# Side-chain edits at a minibinder's interface with a helix-turn-helix regulator

The target was a helix-turn-helix transcriptional regulator from Actinomycetes, or possibly one domain of it: MPAHPRQEVTASAHHWLQLLDAVADGEVRVVFCTSSGSRAVLLSEEELQRLEDDAQRSREVQVVLTPRERDVLLLVERGSSTAGIAEALGVAPGTVVQHLAAARRKYGVRSSGEAASRAREAGDLG

The starting design was a 93-residue minibinder: MEIRVYEYDYEKRPREHGVPVEVTFKAPPSASLEEVRRSRQMRIVLLGLLDLLGESAEKVAFFINVRREDGRIVAPILIASGEEARRVLEELR

A model of the two together, with the target as the first chain:
């Protein structure tokens, strides 16, 4: 059995503040387990921001447009109607509607204009 | 101030006693696990946990395992007092 300490610990916030400093400096991370089995994490604000930035970046690259979906969104961005897009691409208007519907579904939006905006913001249009 | 610390891997045993905490340390690649176990940073953690729990060092024992994981050093720490600490110590024998 290891030797036991003989000194009393003075109750104070001093040690807690030293732990917080170590966490804020990125030297340690602490995970607490609740009585329900859930977990809570004590980490620096800087590390949290970095993780949030990384997560946002990963979400932004999840959409994959087909070449035709990209073509129709580019023309939507320029203000073309469905009929104008069909003429420009040499396809039936119903085919354009199908591509626009697929693009809207991939971005989770209800309008083709918003899908084009989201695609531009995400860099999916080149 | 001295803190009661024992080597114990609660991840390999049923956790029926004490309060589990997991601490991750940023340590130099050359640091040994024993160096981290006895480090200033470990002491800061243990004293900070006593403050957070509102406990005195005389009432509490810390049961610590230290291991490497994904380029970091991780320390599962079981905090126990009184009868719970005695039961954990019995499991070590």
């Amino acid at each position: 059995m290891p030797a036991h300490p003989r000194q009393e610990v003075t109750a104070s916030a001093h040690h807690w503040l030293q732990l917080l400093d170590a966490v804020a400096d990125g030297e340690v991370r602490v995970v607490f387990c609740t009585s329900s089995g859930s977990r809570a994490v004590l980490l620096s604000e800087e590390e949290l921001q970095r993780l949030e930035d990384d997560a946002q970046r990963s979400r932004e690259v999840q959409v994959v447009l087909t070449p035709r979906e990209r073509d129709v969104l580019l023309l939507v961005e320029r203000g073309s109607s469905t009929a104008g897009i069909a003429e420009a691409l040499g396809v039936a208007p119903g085919t354009v509607v199908q591509h626009l519907a697929a693009a809207r579904r991939k971005y989770g939006v209800r309008s083709s204009g918003e899908a084009a905006s989201r695609a531009r913001e995400a860099g999916d249009l080149g | 101030m001295e803190i009661r610390v024992y080597e114990y891997d609660y991840e390999k045993r049923p956790r029926e006693h004490g309060v589990p905490v997991e601490v991750t340390f940023k340590a130099p690649p050359s640091a040994s696990l024993e160096e981290v176990r006895r480090s200033r940073q470990m002491r800061i953690v243990l004293l900070g946990l006593l403050d957070l729990l509102g406990e005195s060092a005389e009432k509490v024992a810390f049961f610590i395992n230290v291991r490497r994981e994904d380029g970091r050093i991780v320390a599962p720490i079981l905090i126990a007092s009184g009868e719970e600490a005695r039961r954990v110590l019995e499991e070590l024998r």

All structures and outcomes described here were computed, not measured.

The site had two parts. The binder's second strand paired with the target's backbone from Glu27 to Val31, laying side chains against target Val28, Val30, Phe32 and Cys33. The binder's second helix met a target helix bearing His15, Trp16, Gln18 and Leu19. Each variant was made from, and compared with, the best design so far, called the incumbent.

## Valine 23 to phenylalanine, isoleucine 44 to asparagine, alanine 57 to phenylalanine

Upon these edits, the complex was predicted to form far less readily. Binder Val23 had rested on target Val30, and Ile44 on target Gln18 and Leu19, while Ala57 had no steady partner. The variant could not be placed reliably, so crowding at 23 and lost hydrophobic contact at 44 remained conjectures.

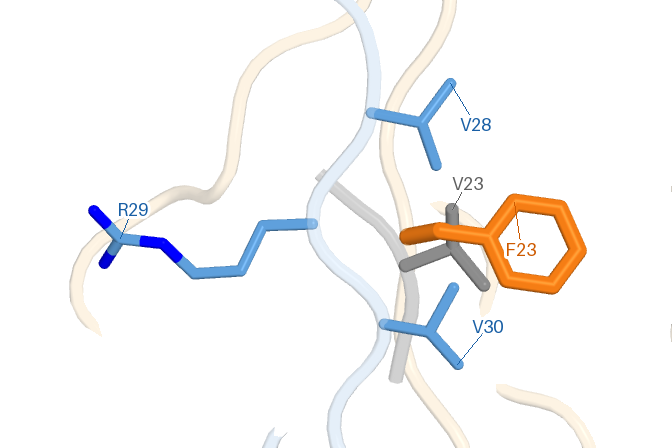
Valine 23 to phenylalanine, with the old side chain in gray, the new in orange, and target Val28, Arg29 and Val30 in blue. Only one of the repeated predictions is pictured each time, with dashes for its possible hydrogen bonds; a bond that most other predictions lack is treated as absent in the text.

## Glutamate 2 to lysine, leucine 49 to aspartate

Per the model, this pair probably lowered affinity greatly. Binder Glu2 had made no lasting contact, but Leu49 had lain against target Phe32. No dependable arrangement emerged, though burying a carboxylate beside an aromatic ring would plausibly be costly.

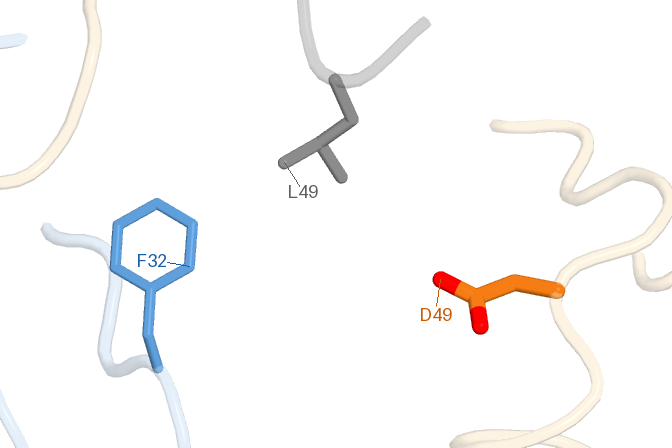
Leucine 49 to aspartate beside target Phe32, with the variant superimposed on the earlier design's pose.

## Valine 5 to glutamate, glutamine 41 to leucine

This form of the binder was predicted to grip the target more tightly, and it became the incumbent. Where binder Gln41 had grazed target Glu27, Leu41 settled against both Glu27 and Val28, and binder Val23 also reached Val28. Position 5 had no steady contact in either form. Broader nonpolar packing was a plausible cause, although neither edit was tested alone.

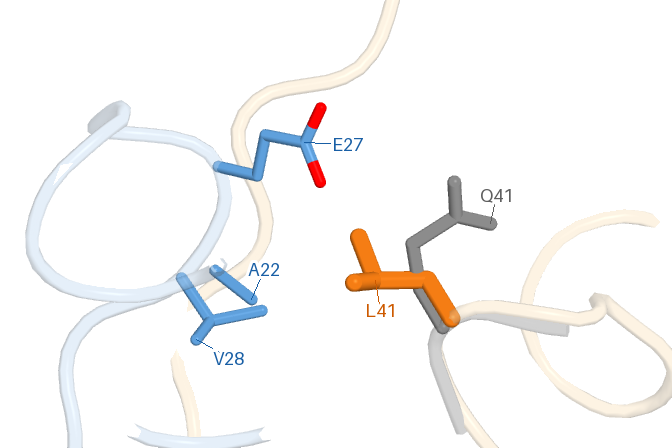
Glutamine 41 to leucine, with target Ala22, Glu27 and Val28.

## Glutamate 22 to tyrosine, threonine 24 to isoleucine, leucine 41 to glycine

With these edits, the modelled complex formed less readily. Binder Tyr22 and Ile24 kept their backbone hydrogen bonds and leaned on target Cys33 and Arg29, respectively. Those gains apparently did not offset the losses: the salt bridge from binder Glu22 to target Arg39, the packing at 41, and binder Val23's contact with target Val30.

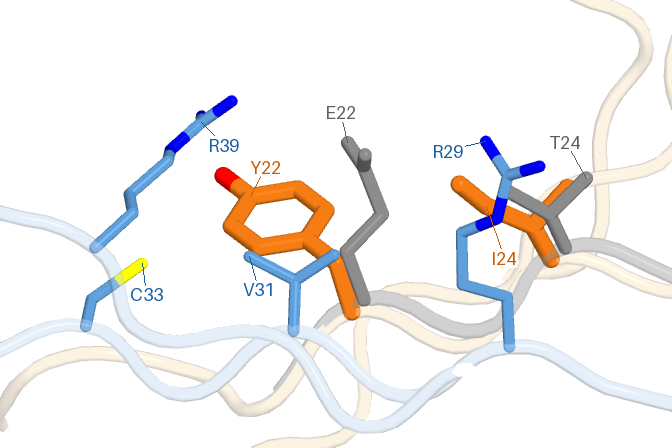
Glutamate 22 to tyrosine and threonine 24 to isoleucine, with target Arg29, Val31, Cys33 and Arg39.

## Leucine 41 to threonine, isoleucine 44 to leucine, valine 45 to serine

The model suggested that these edits reduced affinity. Binder Leu44 still covered target Gln18 and Leu19, and Ser45, like valine, only brushed target Leu19 and Val28. The clearest change was that the shorter Thr41 scarcely reached target Glu27 and Val28, but any of the edits could have contributed.

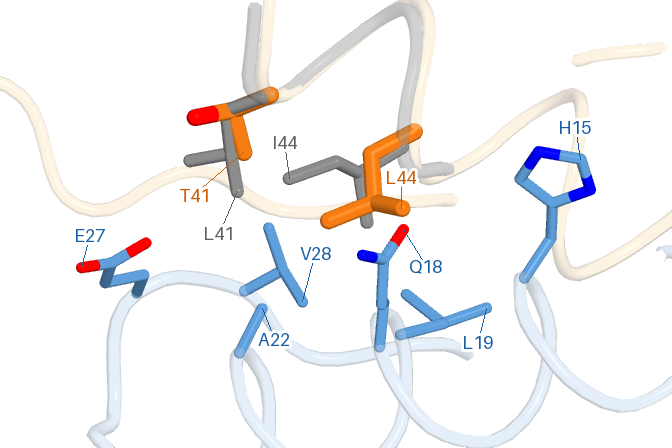
Isoleucine 44 to leucine and leucine 41 to threonine, with target Gln18, Leu19, Glu27 and Val28.

## Lysine 26 to serine, isoleucine 44 to asparagine, leucine 52 to isoleucine

This variant was expected to hold the target less tightly. Binder Ser26 kept the backbone pairing with target Glu27 and added a hydrogen bond to the backbone of target Gly26. However, Asn44 retained only a light touch on target Gln18, and Ile52 loosened the contact with target Trp16 and Phe32. Poorer helix packing probably outweighed the new bond.

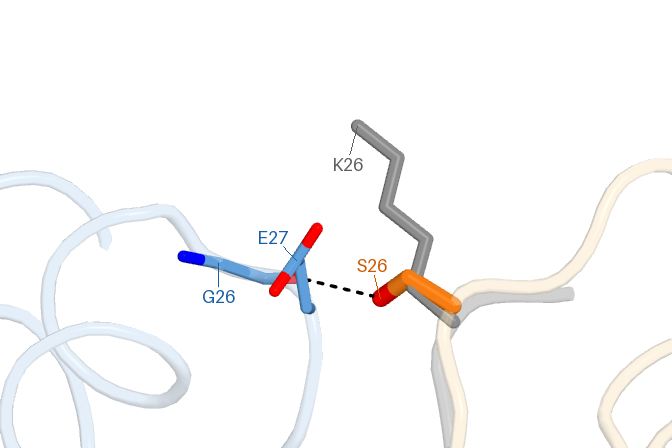
Lysine 26 to serine, with target Gly26 and Glu27.

## Leucine 41 to glutamate, isoleucine 44 to histidine

After this pair of edits, the computed complex formed much less readily. Binder Glu41 gave up leucine's packing and brought a negative charge near target Glu27, which probably repelled it. Binder His44 kept contact with target Gln18 but lost the hydrophobic Leu19.

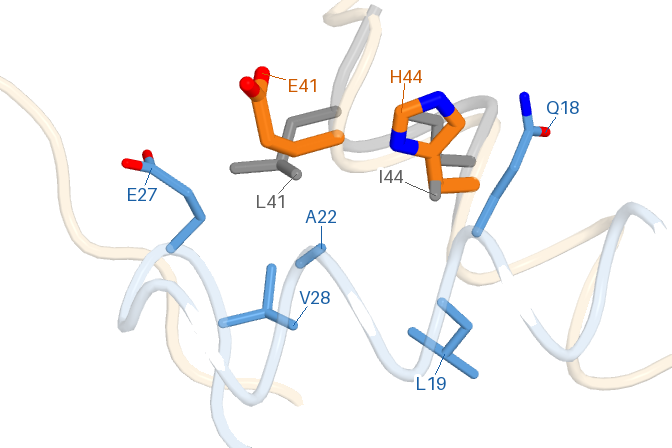
Isoleucine 44 to histidine and leucine 41 to glutamate, with target Gln18, Leu19, Glu27 and Val28.

## Leucine 41 to phenylalanine, isoleucine 44 to histidine

According to the model, these edits probably cut affinity sharply. Binder Phe41 met target Ala22 and Glu27, but both it and binder Val23 lost target Val28. His44 again missed target Leu19. A second large loss, now without a charge clash, cast suspicion on the shared histidine without isolating it.

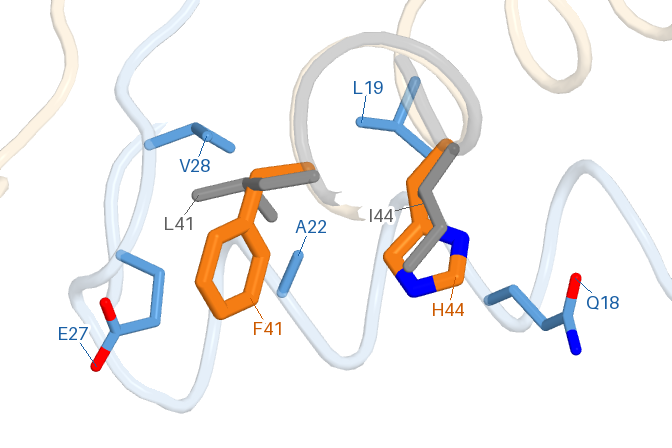
Leucine 41 to phenylalanine and isoleucine 44 to histidine, with target Gln18, Leu19, Ala22, Glu27 and Val28.

## Leucine 41 to glutamine, glutamate 55 to leucine, lysine 59 to glutamate

This form was predicted to grip about as tightly as the incumbent, which was retained. Binder Gln41 only skimmed target Glu27 and Val28, and loop positions 55 and 59 had no steady partners. The contacts did not explain why thinner packing was tolerated, a caution against crediting Leu41 alone for the earlier gain.

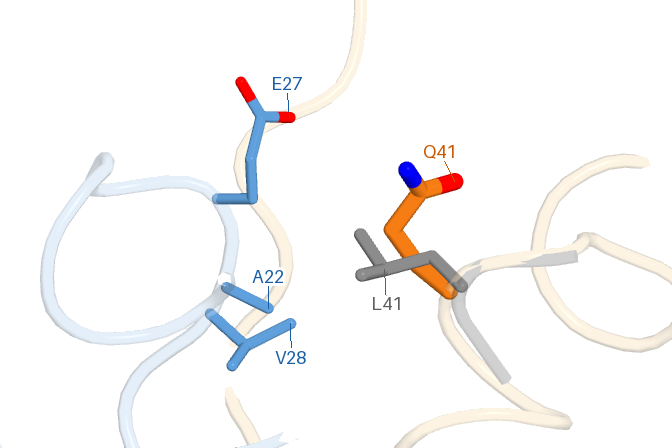
Leucine 41 to glutamine, with target Ala22, Glu27 and Val28.

## Threonine 24 to valine, glycine 48 to leucine

Upon these edits, the complex was expected to form far less readily. Binder Thr24 had paired with target Arg29 through its backbone, as valine also could. Gly48 had sat just within reach of target His15, Trp16 and Leu19, where a leucine may have wedged the helices apart. No trustworthy placement was obtained to confirm this.

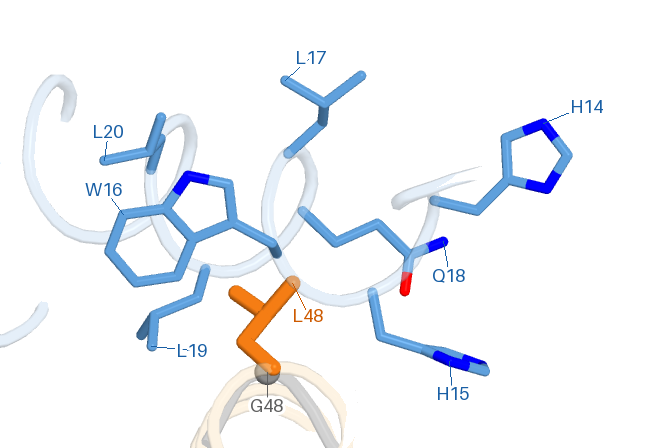
Glycine 48 to leucine, overlaid on the earlier design's pose, with target His14 through Leu20.

## Tyrosine 6 to glutamate, alanine 27 to valine, leucine 89 to arginine

Per the model, these edits probably left affinity about the same, and they were not kept. None of these binder positions engaged the target steadily before or after, which likely explained the tolerance of new charges.

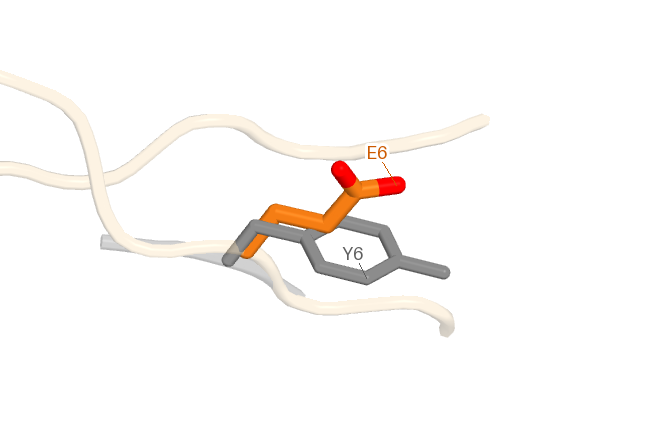
Tyrosine 6 to glutamate, with no target residue near enough to draw.

## Tyrosine 10 to phenylalanine, histidine 17 to tyrosine

The modelled grip of this variant was about as tight as before, and the incumbent stood. Both binder loop positions lacked a stable partner on the target, whichever ring they carried.

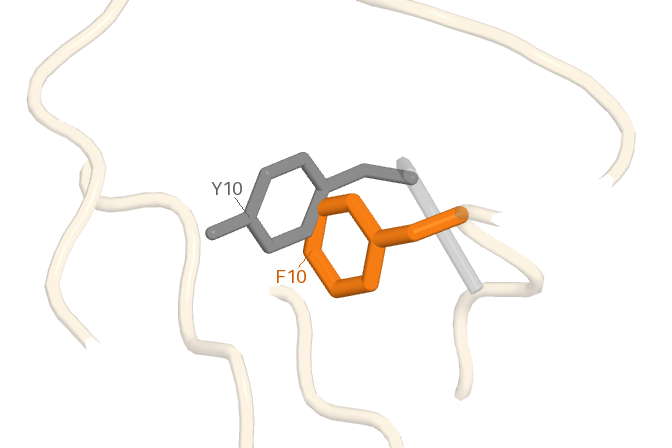
Tyrosine 10 to phenylalanine, with no target residue in drawing range.

## Valine 23 to leucine, threonine 24 to glutamine, arginine 72 to glutamine

With these edits, the complex was predicted to form more readily, and all were carried forward. Binder Gln24 kept its backbone bond to target Arg29, added another hydrogen bond to it, and lay along Arg29 and Val31. Replacing binder Arg72 removed a positive charge near that same arginine. Leu23 held target Val30 but not Val28. Better accommodation of Arg29 was the likeliest explanation, though the contributions were not separated.

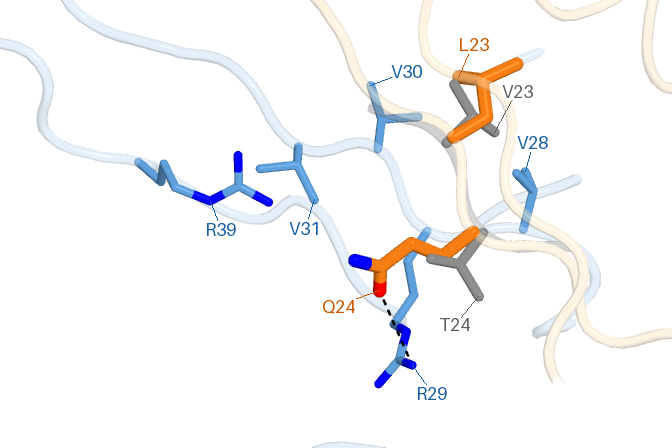
Threonine 24 to glutamine and valine 23 to leucine, with target Val28, Arg29, Val30 and Val31.

## Aspartate 51 to threonine, glutamine 72 to aspartate

The model indicated that this pair probably lowered affinity severely. Binder Asp51 had nestled against target His15 and Trp16 and hydrogen-bonded to their backbone, a role suited to a carboxylate at the start of a helix. Thr51 kept only a contact with target Ser12, and Asp72 formed no salt bridge with target Arg29. Contacts elsewhere were both gained and lost, but the missing helix cap seemed the main cost.

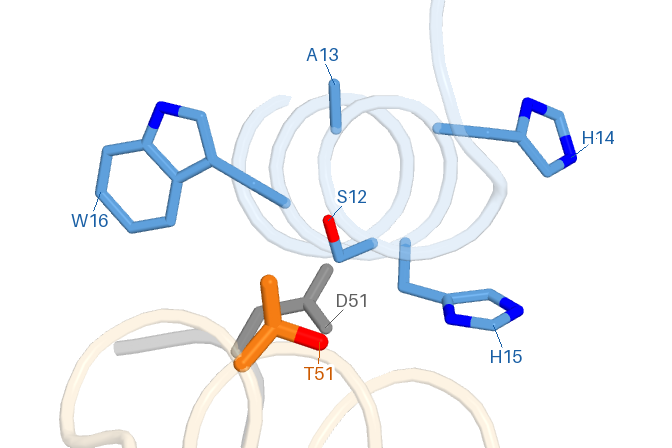
Aspartate 51 to threonine, with target Ser12 through Trp16.

## Glutamate 5 to valine, glutamine 24 to threonine, leucine 41 to glutamine

This partly reverted binder was computed to grip far less tightly. It gave up the Gln24 side chain that had engaged target Arg29 and Val31, and the Leu41 that had covered target Glu27 and Val28; Glu5 had no steady contact. The losses may have compounded, but the variant's position was too uncertain to tell.

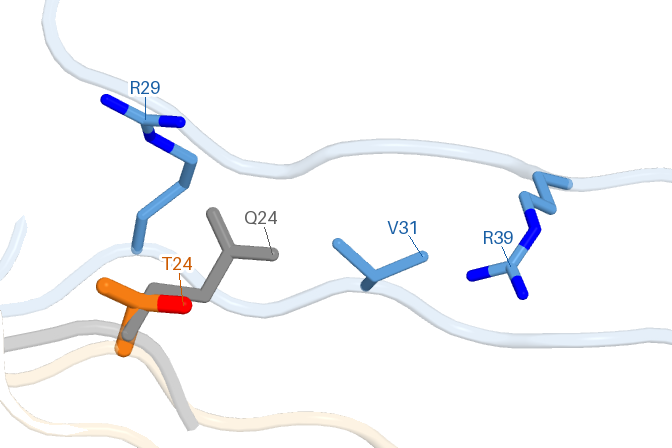
Glutamine 24 to threonine, with target Arg29, Val31 and Arg39.

## Proline 20 to arginine, lysine 26 to asparagine

Upon these edits, the modelled complex formed more readily, and the variant became the incumbent. Binder Arg20 kept proline's contact with target Cys33 and added a backbone hydrogen bond to it, perhaps because proline suits strand pairing poorly. Asn26 traded packing against target Gly26 for a hydrogen bond to its backbone while still holding Glu27. Together they appeared to secure both ends of the paired strand.

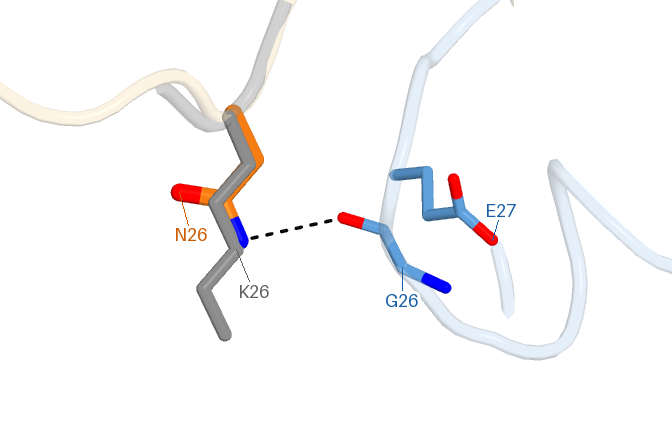
Lysine 26 to asparagine, with target Gly26 and Glu27.

## Valine 21 to alanine, glutamine 24 to asparagine, isoleucine 44 to lysine

Per the model, these edits probably weakened affinity greatly. Binder Ala21 hardly reached target Phe32, and the shorter Asn24 kept only its backbone bond to target Arg29. The charged Lys44 merely grazed the target helix, and binder Leu41 lost target Val28. Both halves of the interface seemed to loosen at once.

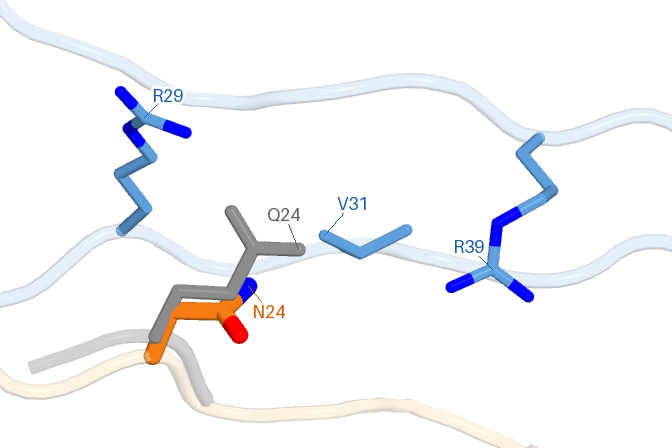
Glutamine 24 to asparagine, with target Arg29, Val31 and Arg39.

## The final design and the target's preferences

The best design overall was the last incumbent: MEIREYEYDYEKRPREHGVRVELQFNAPPSASLEEVRRSRLMRIVLLGLLDLLGESAEKVAFFINVRREDGQIVAPILIASGEEARRVLEELR

It differed from the start by carrying Glu5, Arg20, Leu23, Gln24, Asn26, Leu41 and Gln72. Its predicted binding was far better, although the modelled interface was only moderately certain.

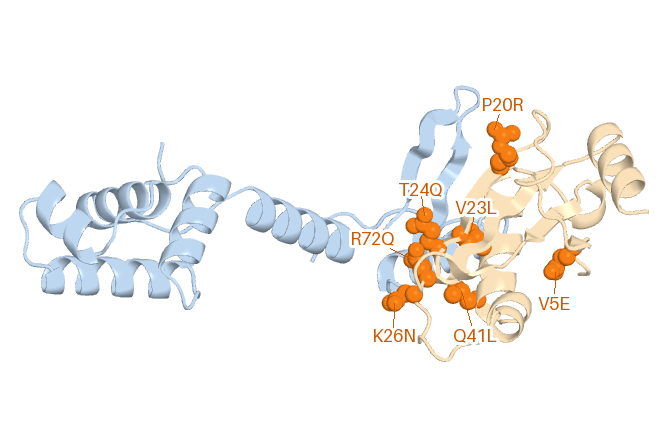
The final complex, with the target in pale blue, the binder in pale orange and side chains that differ from the start as orange spheres.

The predictions favored a binder strand paired along the target from Gly26 to Cys33, with arginine rather than proline at 20 and asparagine at 26. Its nonpolar face, Val21, Leu23 and Phe25, covered target Phe32, Val30 and Val28. Its polar face offered Glu22 to target Arg39 and a long, neutral Gln24 to target Arg29, with an uncharged residue nearby at 72.

On the binder helix, they favored aliphatic side chains: Leu41 against target Glu27 and Val28, Ile44 and Val45 against Leu19, Leu47 against His15, and Leu49 and Leu52 against Phe32. Glycine at 48 appeared to leave room for the target helix, and aspartate at 51 to cap it.

The predictions disfavored variants with polar or charged residues at 44 or 49, an acid at 41, bulk at 48, an aromatic ring at 23, shortened side chains at 21 and 24, or the loss of Asp51. Variants edited only away from the interface changed little. Because edits always came in groups, each positional preference remained an inference.